Researcher: The target is a bacterial acetyltransferase: MFDRSIRYHCVKEGELVIGSHTHVGAGTHVCARQSVLIGDNVLIAEHVTIRDQDHIFGPGLVTARSGFATAPIVIGNNVWCGAKVTVTKGVSIGDNAVIGANSVVTKDIPSEVVAAGNPAAVIREITSSNP

The starting antibody Fv, numbered sequentially along each chain: VH: QVQLQQSGADLVRPGASVKLSCTASGFTLTDTYVHWVKQRPEQGLEWIGRIYPEYGFIKYAPKFQDKATLTADTSSNTAYLQLSSLTSEDTAVYYCGRFSRYISWGQGTTLTVSS VL: DIVMTQSQKLMSTSVGDRVSITCKASQINRLTLAWYQQKPGQSPKPLIYLASFRATGVPDRFTGSGSGTDFTLTINNVQSDDLADYFCLQGLNGRLTFGAGTKLELK

A model of the two together, with the target as the first chain:
């Protein structure tokens, strides 16, 4: 099943793994220069950006010609990633986490929590099902 | 760059309680889980539990639910493991660890329970 | 609970050899699979995370591999400084479990 509005960009040496029963919504971009690993039973909503790379920048550097820094991204099993979320390089999102829509995830998110915001922060632990 | 500094070795009598500490430097405990593990020479590593210090989220391994109490003090950037009703089975090295991509461990605290 | 099995408790080797240490998980586990080195009296040091990525400062003669439930730590060109215990670790659902460890010693 292919949604042509989803963009996967895996460079020659990069790795992109998407687990079983995982859904990726329309307009989502997944960019893997080094590694993006997405687990099983993940719900990635529409217009999400997952990118394991940043341009290198600094004093005396021309950013466009200085290459990339990479760090692998992991999205654990049974994660729900809301619409318009951005996940930056090196982030691990723990199993069973929920990421609120429009969040920018720049730090690791532990398992079994709800996180949201820009930058995303833990709001609460998931201790029971919602009704 | 980041470090977990654990309290020093302790020698305690059976039946007592002990409170082990784990202080973070270079990062804040308010944005990570702190895990605690027990290591005995012939039995390897056992997970005790975890705490998320900012909100006090705690999970214990079933074996340790009645033995261990995890707490934290965010103002001192310190997590604690309290062990109660000590027996010789509690003689071990105890590690705290925080997860970022992988777990970074403190230096360990040796606890000896002896009469 | 996810069981991590290291069937090799002790391995003897020589400097310059290639050694492979195995770990089997009771469930698919690459997303949290890590390898640690521990020397006597020291805390575990991270070697490999996500089954195959080296932690900061780890020499490239240490490599991790595996898929599904079967994972391998390979040490190429073994050095005397590599004599230690080696553990695998997994953290699915925020619960840690560990292999029993494999001790590497010189012949």
């Amino acid at each position: 099943m292919f949604d042509r509005s989803i963009r996967y960009h895996c460079v020659k040496e990069g790795e992109l793994v998407i687990g079983s029963h995982t859904h990726v919504g329309a307009g989502t971009h997944v960019c893997a220069r080094q590694s993006v690993l997405i687990g099983d039973n993940v719900l990635i909503a529409e217009h999400v950006t997952i990118r394991d790379q940043d341009h290198i920048f600094g004093p005396g550097l021309v950013t466009a010609r200085s290459g990339f820094a990479t760090a692998p991204i992991v999205i654990g099993n049974n994660v729900w990633c809301g619409a318009k979320v951005t996940v930056t390089k090196g982030v691990s999102i723990g199993d069973n986490a929920v990421i609120g829509a429009n969040s920018v995830v720049t730090k690791d998110i532990p398992s079994e929590v709800v996180a949201a915001g820009n930058p995303a922060a833990v709001i609460r632990e998931i201790t029971s099902s919602n009704p | 760059q980041v470090q977990l500094q654990q309290s020093g070795a302790d020698l305690v009598r059976p039946g007592a309680s002990v409170k082990l500490s784990c202080t973070a430097s270079g990062f804040t405990l308010t944005d990570t889980y702190v895990h605690w593990v027990k290591q005995r020479p012939e039995q390897g590593l056992e997970w005790i539990g975890r705490i998320y210090p900012e909100y006090g989220f705690i999970k214990y391994a079933p074996k340790f639910q009645d033995k261990a109490t995890l707490t934290a003090d965010t103002s001192s950037n310190t997590a604690y493991l309290q062990l109660s009703s000590l027996t010789s089975e509690d003689t071990a090295v105890y590690y705290c660890g925080r997860f970022s991509r992988y777990i970074s461990w403190g230096q360990g605290t040796t606890l000896t329970v002896s009469s | 609970d996810i069981v991590m099995t290291q069937s090799q408790k002790l391995m003897s080797t020589s400097v310059g050899d290639r050694v492979s240490i195995t770990c089997k998980a009771s469930q698919i586990n690459r997303l949290t699979l890590a390898w640690y080195q521990q020397k006597p009296g020291q805390s575990p040091k991270p070697l490999i995370y996500l089954a195959s990525f080296r932690a900061t400062g780890v020499p490239d003669r240490f490599t991790g591999s595996g898929s599904g439930t079967d994972f391998t730590l390979t040490i190429n060109n073994v050095q005397s400084d590599d004599l230690a215990d080696y553990f695998c670790l997994q953290g699915l659902n925020g619960r840690l479990t560990f292999g029993a460890g494999t001790k590497l010693e010189l012949k």

Modeller: All structures and binding changes here are computed, and none is confirmed by measurement.

Researcher: Heavy-chain R50 forms a salt bridge with target E112, and heavy-chain R101 grazes target A71, G90, S92 and D108. Does binding rise after R50→F and R101→Y?

Modeller: No, it is predicted to fall, so the starting sequence remains the working design. The variant has no reliable placement on the target. Losing two positive charges near acidic residues may contribute.

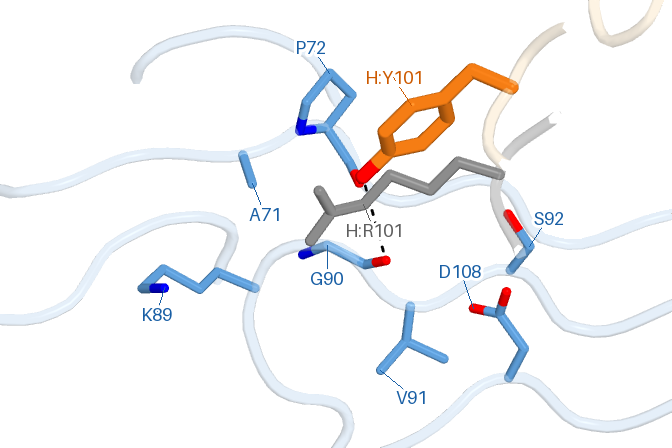
Heavy-chain R101→Y near target G90, S92 and D108, with the old side chain gray, the new one orange and target residues blue. Each close-up shows one of several predicted models, with close polar atoms joined by dashes; only those that persist from model to model count as bonds in the text.

Researcher: Heavy-chain Y55 rests on target V122 and hydrogen-bonds to its backbone, while light-chain G91 brushes target D95. Would Y55→T with G91→N raise or lower binding?

Modeller: Lower it sharply, most likely. The pose is uncertain, but threonine may be too short to reach V122, or asparagine may crowd the loop.

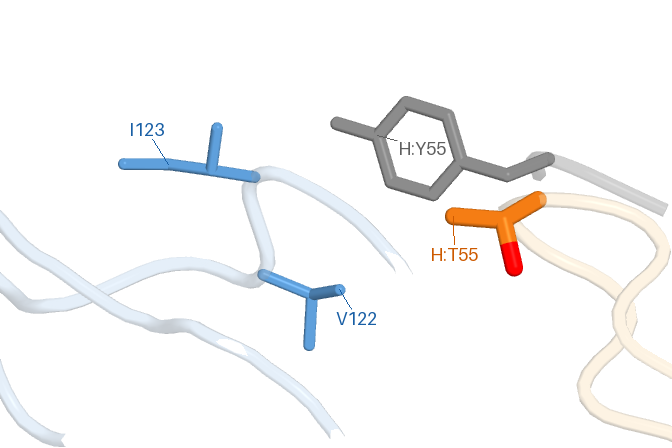
Heavy-chain Y55→T beside target V122 and I123.

Researcher: Take heavy-chain R50→G, removing the bridge to target E112, with light-chain L92→K, at the fringe of target N77 and D95. Does this variant bind more tightly?

Modeller: No, about as tightly in the prediction, and it is not kept. Glycine makes no lasting contact, and lysine only skims the same two residues. The R50 bridge seems dispensable.

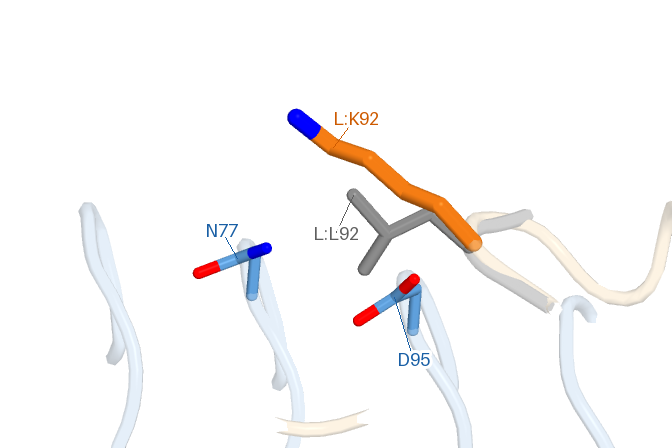
Light-chain L92→K near target N77 and D95.

Researcher: Heavy-chain Y33 lies against target P110, and light-chain G94 grazes target S111. Would Y33→F with G94→L bind better or worse?

Modeller: Far worse, by prediction. With no dependable pose, I cannot separate the lost hydroxyl from the added hydrophobic bulk.

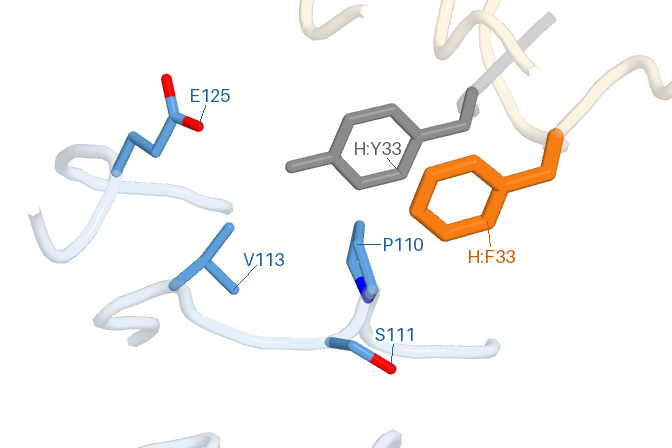
Heavy-chain Y33→F near target P110 and S111.

Researcher: Light-chain L50 sits on target P72 and V74, and light-chain N93 hydrogen-bonds to target D95 and N96. What's the verdict on L50→R with N93→Q?

Modeller: Unfavorable: much weaker predicted binding, with the placement unresolved. Arginine brings charge to a hydrophobic patch, and glutamine may overshoot asparagine's partners.

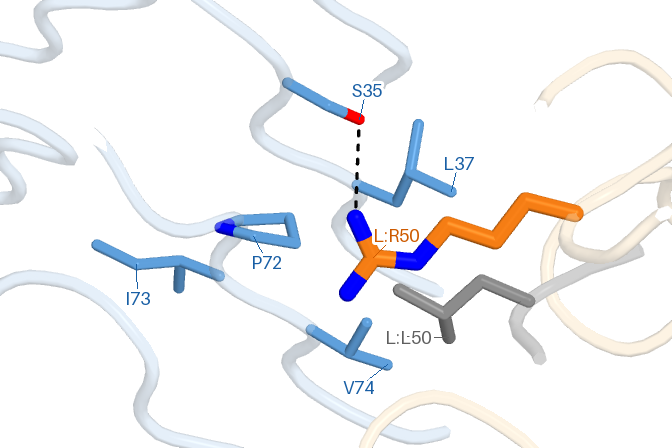
Light-chain L50→R near target L37, P72 and V74.

Researcher: Heavy-chain F99 just reaches target D108. After F99→L, with light-chain N93→Y at the hydrogen bonds to target D95 and N96, does the binder attach better?

Modeller: No, it is expected to attach far less well, and no pose is trustworthy. Both variants replacing N93 fare badly, suggesting that its compact amide matters, though neither isolates it.

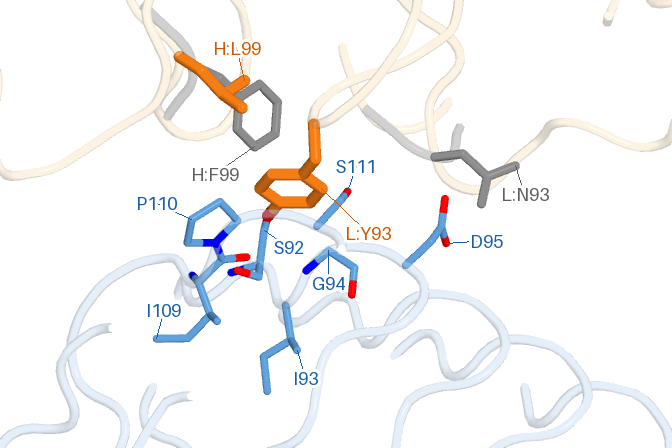
Light-chain N93→Y and heavy-chain F99→L, overlaid on the earlier pose near target S92, D95 and P110.

Researcher: Light-chain F53 covers target Q34, S35 and P72. Does binding rise after F53→W together with light-chain G94→N, beside target S111?

Modeller: No, computed binding falls steeply. The larger ring may not fit, but the structure is too uncertain to blame either edit.

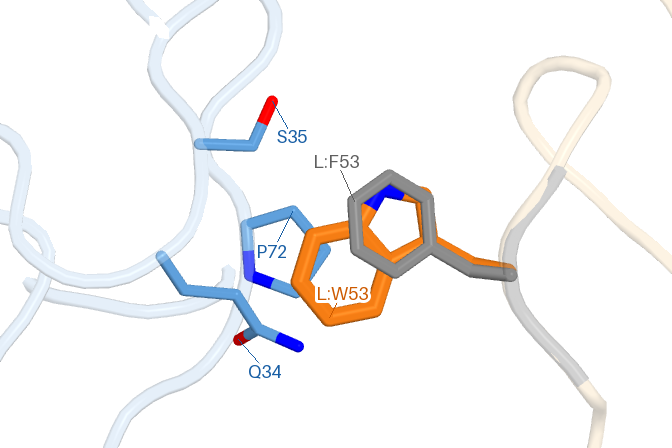
Light-chain F53→W, overlaid on the earlier pose beside target Q34, S35 and P72.

Researcher: Heavy-chain F57 spans target V113, V122, R124 and E125, while heavy-chain F99 and R101 both graze target D108. Would F57→P, F99→L and R101→M raise or lower binding?

Modeller: Lower it greatly, most likely. No clear pose emerges. Proline removes a broad aromatic contact and constrains the backbone, which is one plausible cause.

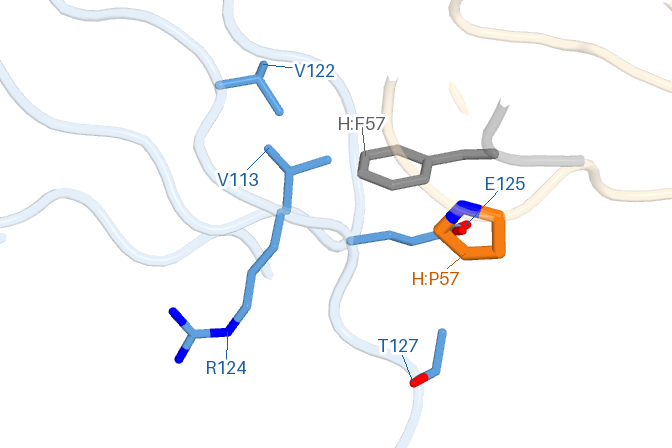
Heavy-chain F57→P, overlaid on the earlier pose near target V113, V122, R124 and E125.

Researcher: Consider heavy-chain Y55→K, where tyrosine contacts target V122, and light-chain L92→S, near target N77 and D95. Does this variant bind more tightly?

Modeller: Yes, the prediction is tighter, and it becomes the working design. Lysine loses the backbone hydrogen bond but still lies against V122, presumably through its long hydrocarbon stem. Serine only brushes D95. Either edit could supply the gain.

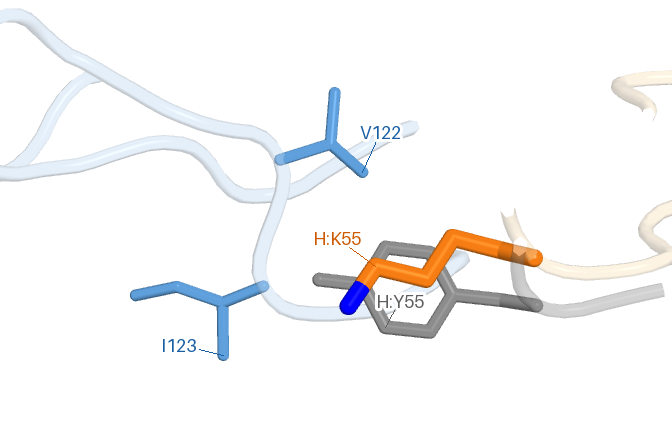
Heavy-chain Y55→K beside target V122 and I123.

Researcher: Heavy-chain D31 now grazes target K107, heavy-chain F57 covers target V113, V122, R124 and E125, and light-chain L50 covers target P72 and V74. Would D31→E, F57→Y and L50→Y bind better or worse?

Modeller: Worse, in the model. Glutamate bridges to K107, and the tyrosines hydrogen-bond to target S92 and the E125 backbone. However, they give up packing on V113, V122 and P72, and light-chain F53 leaves target Q34. The new polar contacts apparently fail to repay that loss.

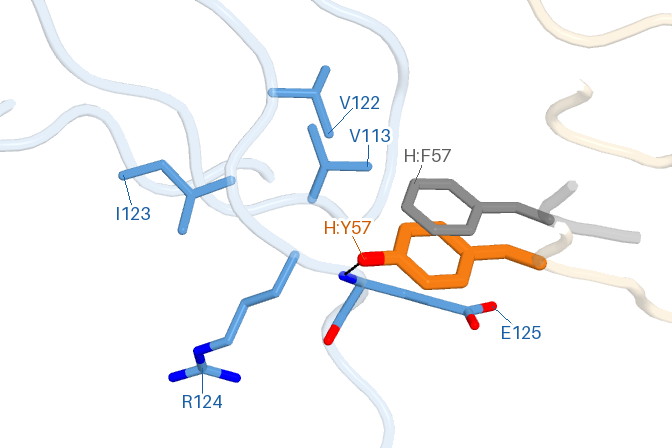
Heavy-chain F57→Y near target V113, V122, R124 and E125.

Researcher: Heavy-chain Y33 rests on target P110 and hydrogen-bonds to the target's S111 backbone, while light-chain Y49 skims target P72. What's the verdict on Y33→T with Y49→I?

Modeller: Indifferent: no real predicted change, so neither is kept. Threonine only grazes P110, and isoleucine makes no lasting contact. Elsewhere, new hydrogen bonds may offset lost salt bridges to target E112 and E15. Neither ring looks essential.

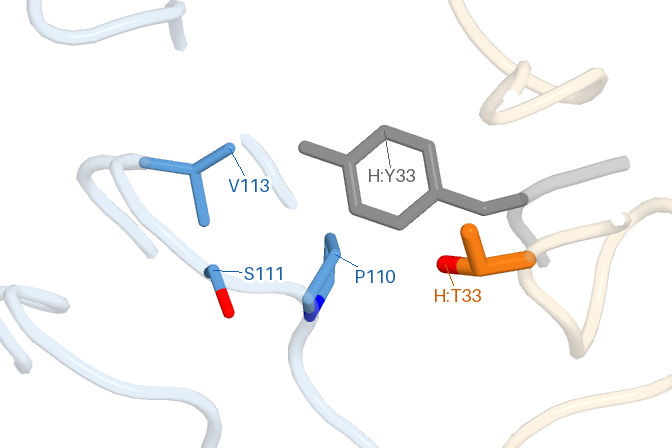
Heavy-chain Y33→T near target P110 and S111.

Researcher: Light-chain R30 pairs with target E15 and leans on target L37. After R30→L, with heavy-chain F99→D at the edge of target D108, does the binder attach better?

Modeller: No, far less well in the prediction. Neither new residue holds a contact. Leucine cannot form the E15 bridge, and aspartate may be repelled by D108.

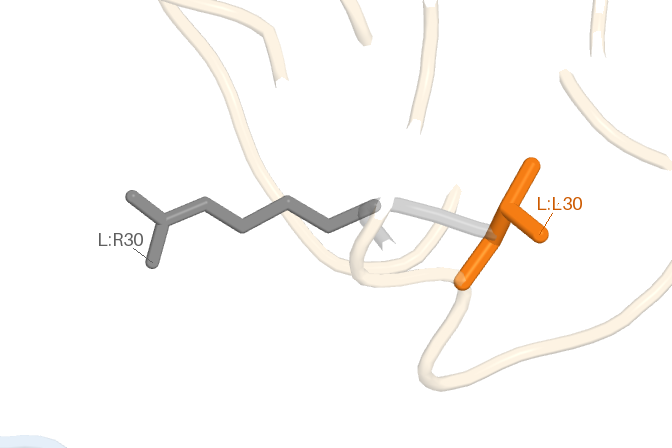
Light-chain R30→L, with the old binder overlaid on the new pose and no target residue close enough to draw.

Researcher: Does binding rise after heavy-chain F99→L, near target D108, and light-chain L50→F, over target P72 and V74?

Modeller: No, it is predicted to fall. Leucine has no stable contact, and phenylalanine keeps V74 but loses P72. Light-chain F53 again leaves target Q34, hinting that a ring at 50 disturbs its neighbour.

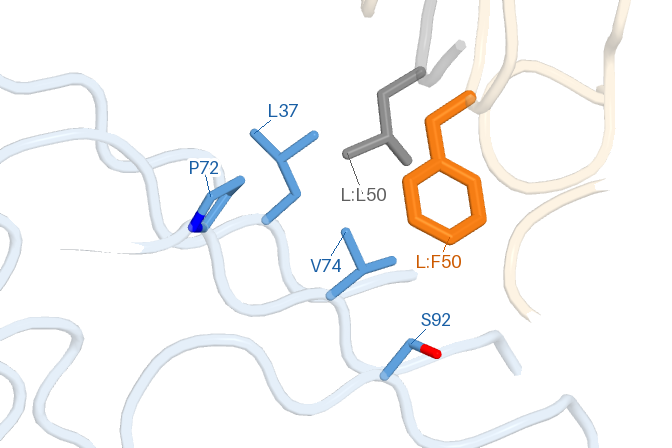
Light-chain L50→F near target L37, P72 and V74.

Researcher: Light-chain L31 sits on target L37 and V74. Would L31→M raise or lower binding, combined with light-chain L50→W over target P72 and V74 and heavy-chain F57→W by target V113 and R124?

Modeller: Lower it markedly, most likely. Methionine loses V74 and W57 loses V113, although W50 adds target S92. Light-chain R30, F53 and N93 also shed contacts, so the bulky rings may be shifting the whole fit.

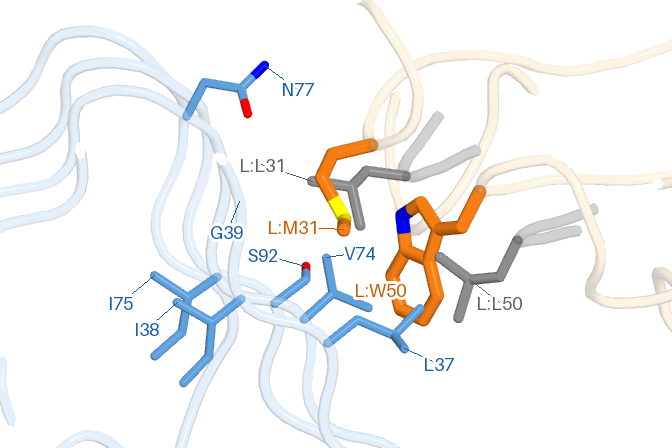
Light-chain L31→M and L50→W near target L37, V74 and S92.

Researcher: Take heavy-chain Y33→V, where tyrosine contacts target P110 and S111, with heavy-chain I58→T, at the fringe of target E125. Does this variant bind more tightly?

Modeller: Yes, more tightly by prediction, making it the working design. Valine and threonine only graze P110 and E125 respectively. Heavy-chain R50 loses its bridge to target E112, while light-chain L50 gains target L37. These contacts do not clearly explain the improvement.

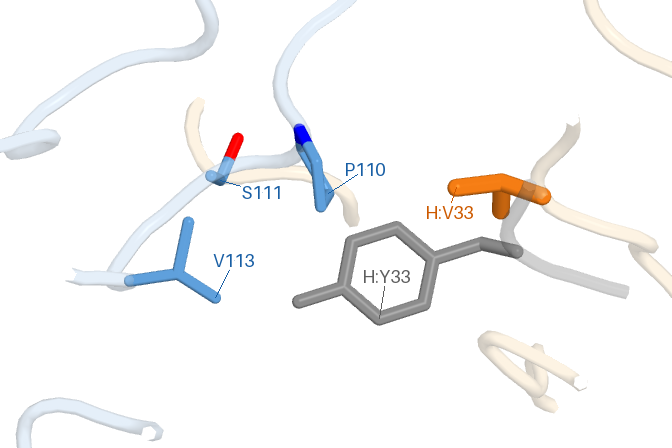
Heavy-chain Y33→V near target P110 and S111.

Researcher: Heavy-chain F99 now rests on target S92, and light-chain L31 on target L37 and V74. Would F99→D with L31→F bind better or worse?

Modeller: Neither; predicted binding is about the same, and the working design stands. Aspartate loses contact, while phenylalanine adds target V17 and I38, perhaps compensating. Light-chain R30 trades target E15 and L37 for a bridge to target D40, and heavy-chain K59 gains one to target E125.

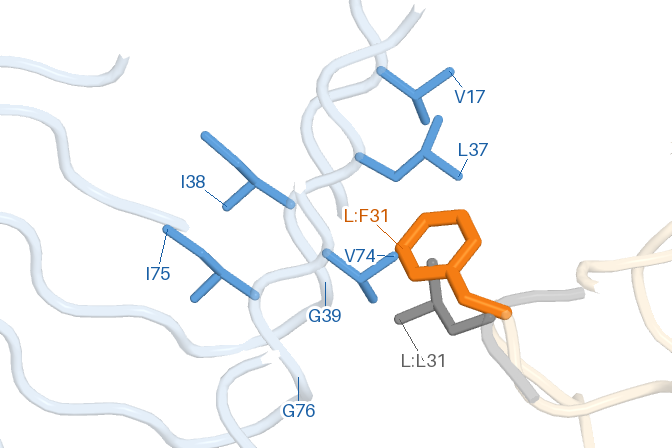
Light-chain L31→F among target V17, L37, I38 and V74.

Researcher: Light-chain S52 has no stable contact, light-chain S92 brushes target D95, and light-chain G94 hydrogen-bonds through its backbone to target S111. What's the verdict on S52→K, S92→K and G94→E?

Modeller: Favorable: stronger predicted binding, and all three are kept. K52 forms a salt bridge with target E15, and K92 skims target N77 and D95. E94 lies against target P110 and S111 and hydrogen-bonds to the S111 backbone. Added charge pairing and packing probably help, though no edit is isolated.

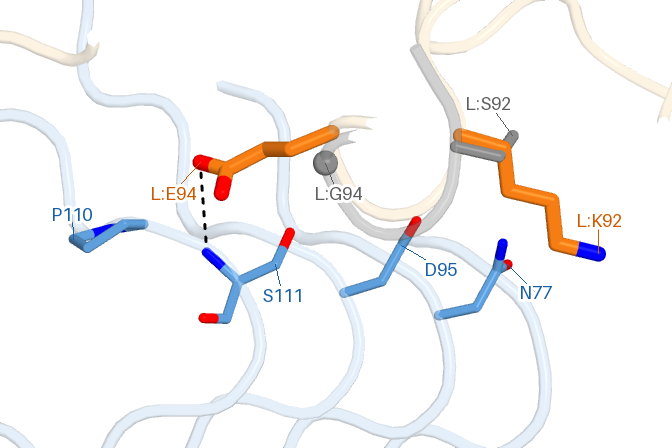
Light-chain G94→E and S92→K near target N77, D95, P110 and S111.

Researcher: Which design is best overall?

Modeller: That one, predicted to bind far better than the start, with a confidently modelled interface. It carries heavy-chain Y33→V, Y55→K and I58→T, and light-chain S52→K, L92→K and G94→E: VH: QVQLQQSGADLVRPGASVKLSCTASGFTLTDTVVHWVKQRPEQGLEWIGRIYPEKGFTKYAPKFQDKATLTADTSSNTAYLQLSSLTSEDTAVYYCGRFSRYISWGQGTTLTVSS VL: DIVMTQSQKLMSTSVGDRVSITCKASQINRLTLAWYQQKPGQSPKPLIYLAKFRATGVPDRFTGSGSGTDFTLTINNVQSDDLADYFCLQGKNERLTFGAGTKLELK

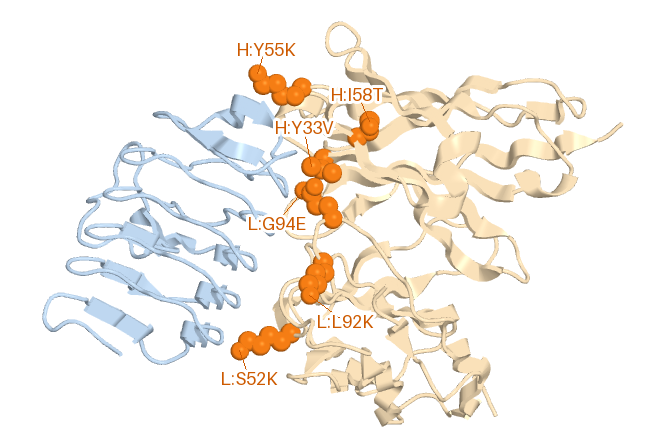
The final complex, with the target pale blue, the binder pale orange and side chains that differ from the start as orange spheres.

Researcher: What does this target want from a binder?

Modeller: The predictions favor hydrophobic packing flanked by complementary charges. Light-chain L31, L50 and F53 cover the target patch around L37, P72 and V74. Heavy-chain Y52, F57 and the long K55 cover target P110, V113, V122 and R124. Positive light-chain R30 and K52 meet target E15, heavy-chain K59 meets target E112, and acidic heavy-chain D31 meets target K107. Light-chain N93 supplies a compact amide at target D95 and N96, with light-chain E94 against target P110 and S111.

Heavy-chain 33 can be small, and the heavy-chain R50 bridge appears optional. The predictions argue against rings or charge at light-chain 50, and against replacing heavy-chain F57 or light-chain R30 and N93. Every variant combines edits, so these preferences remain inferences.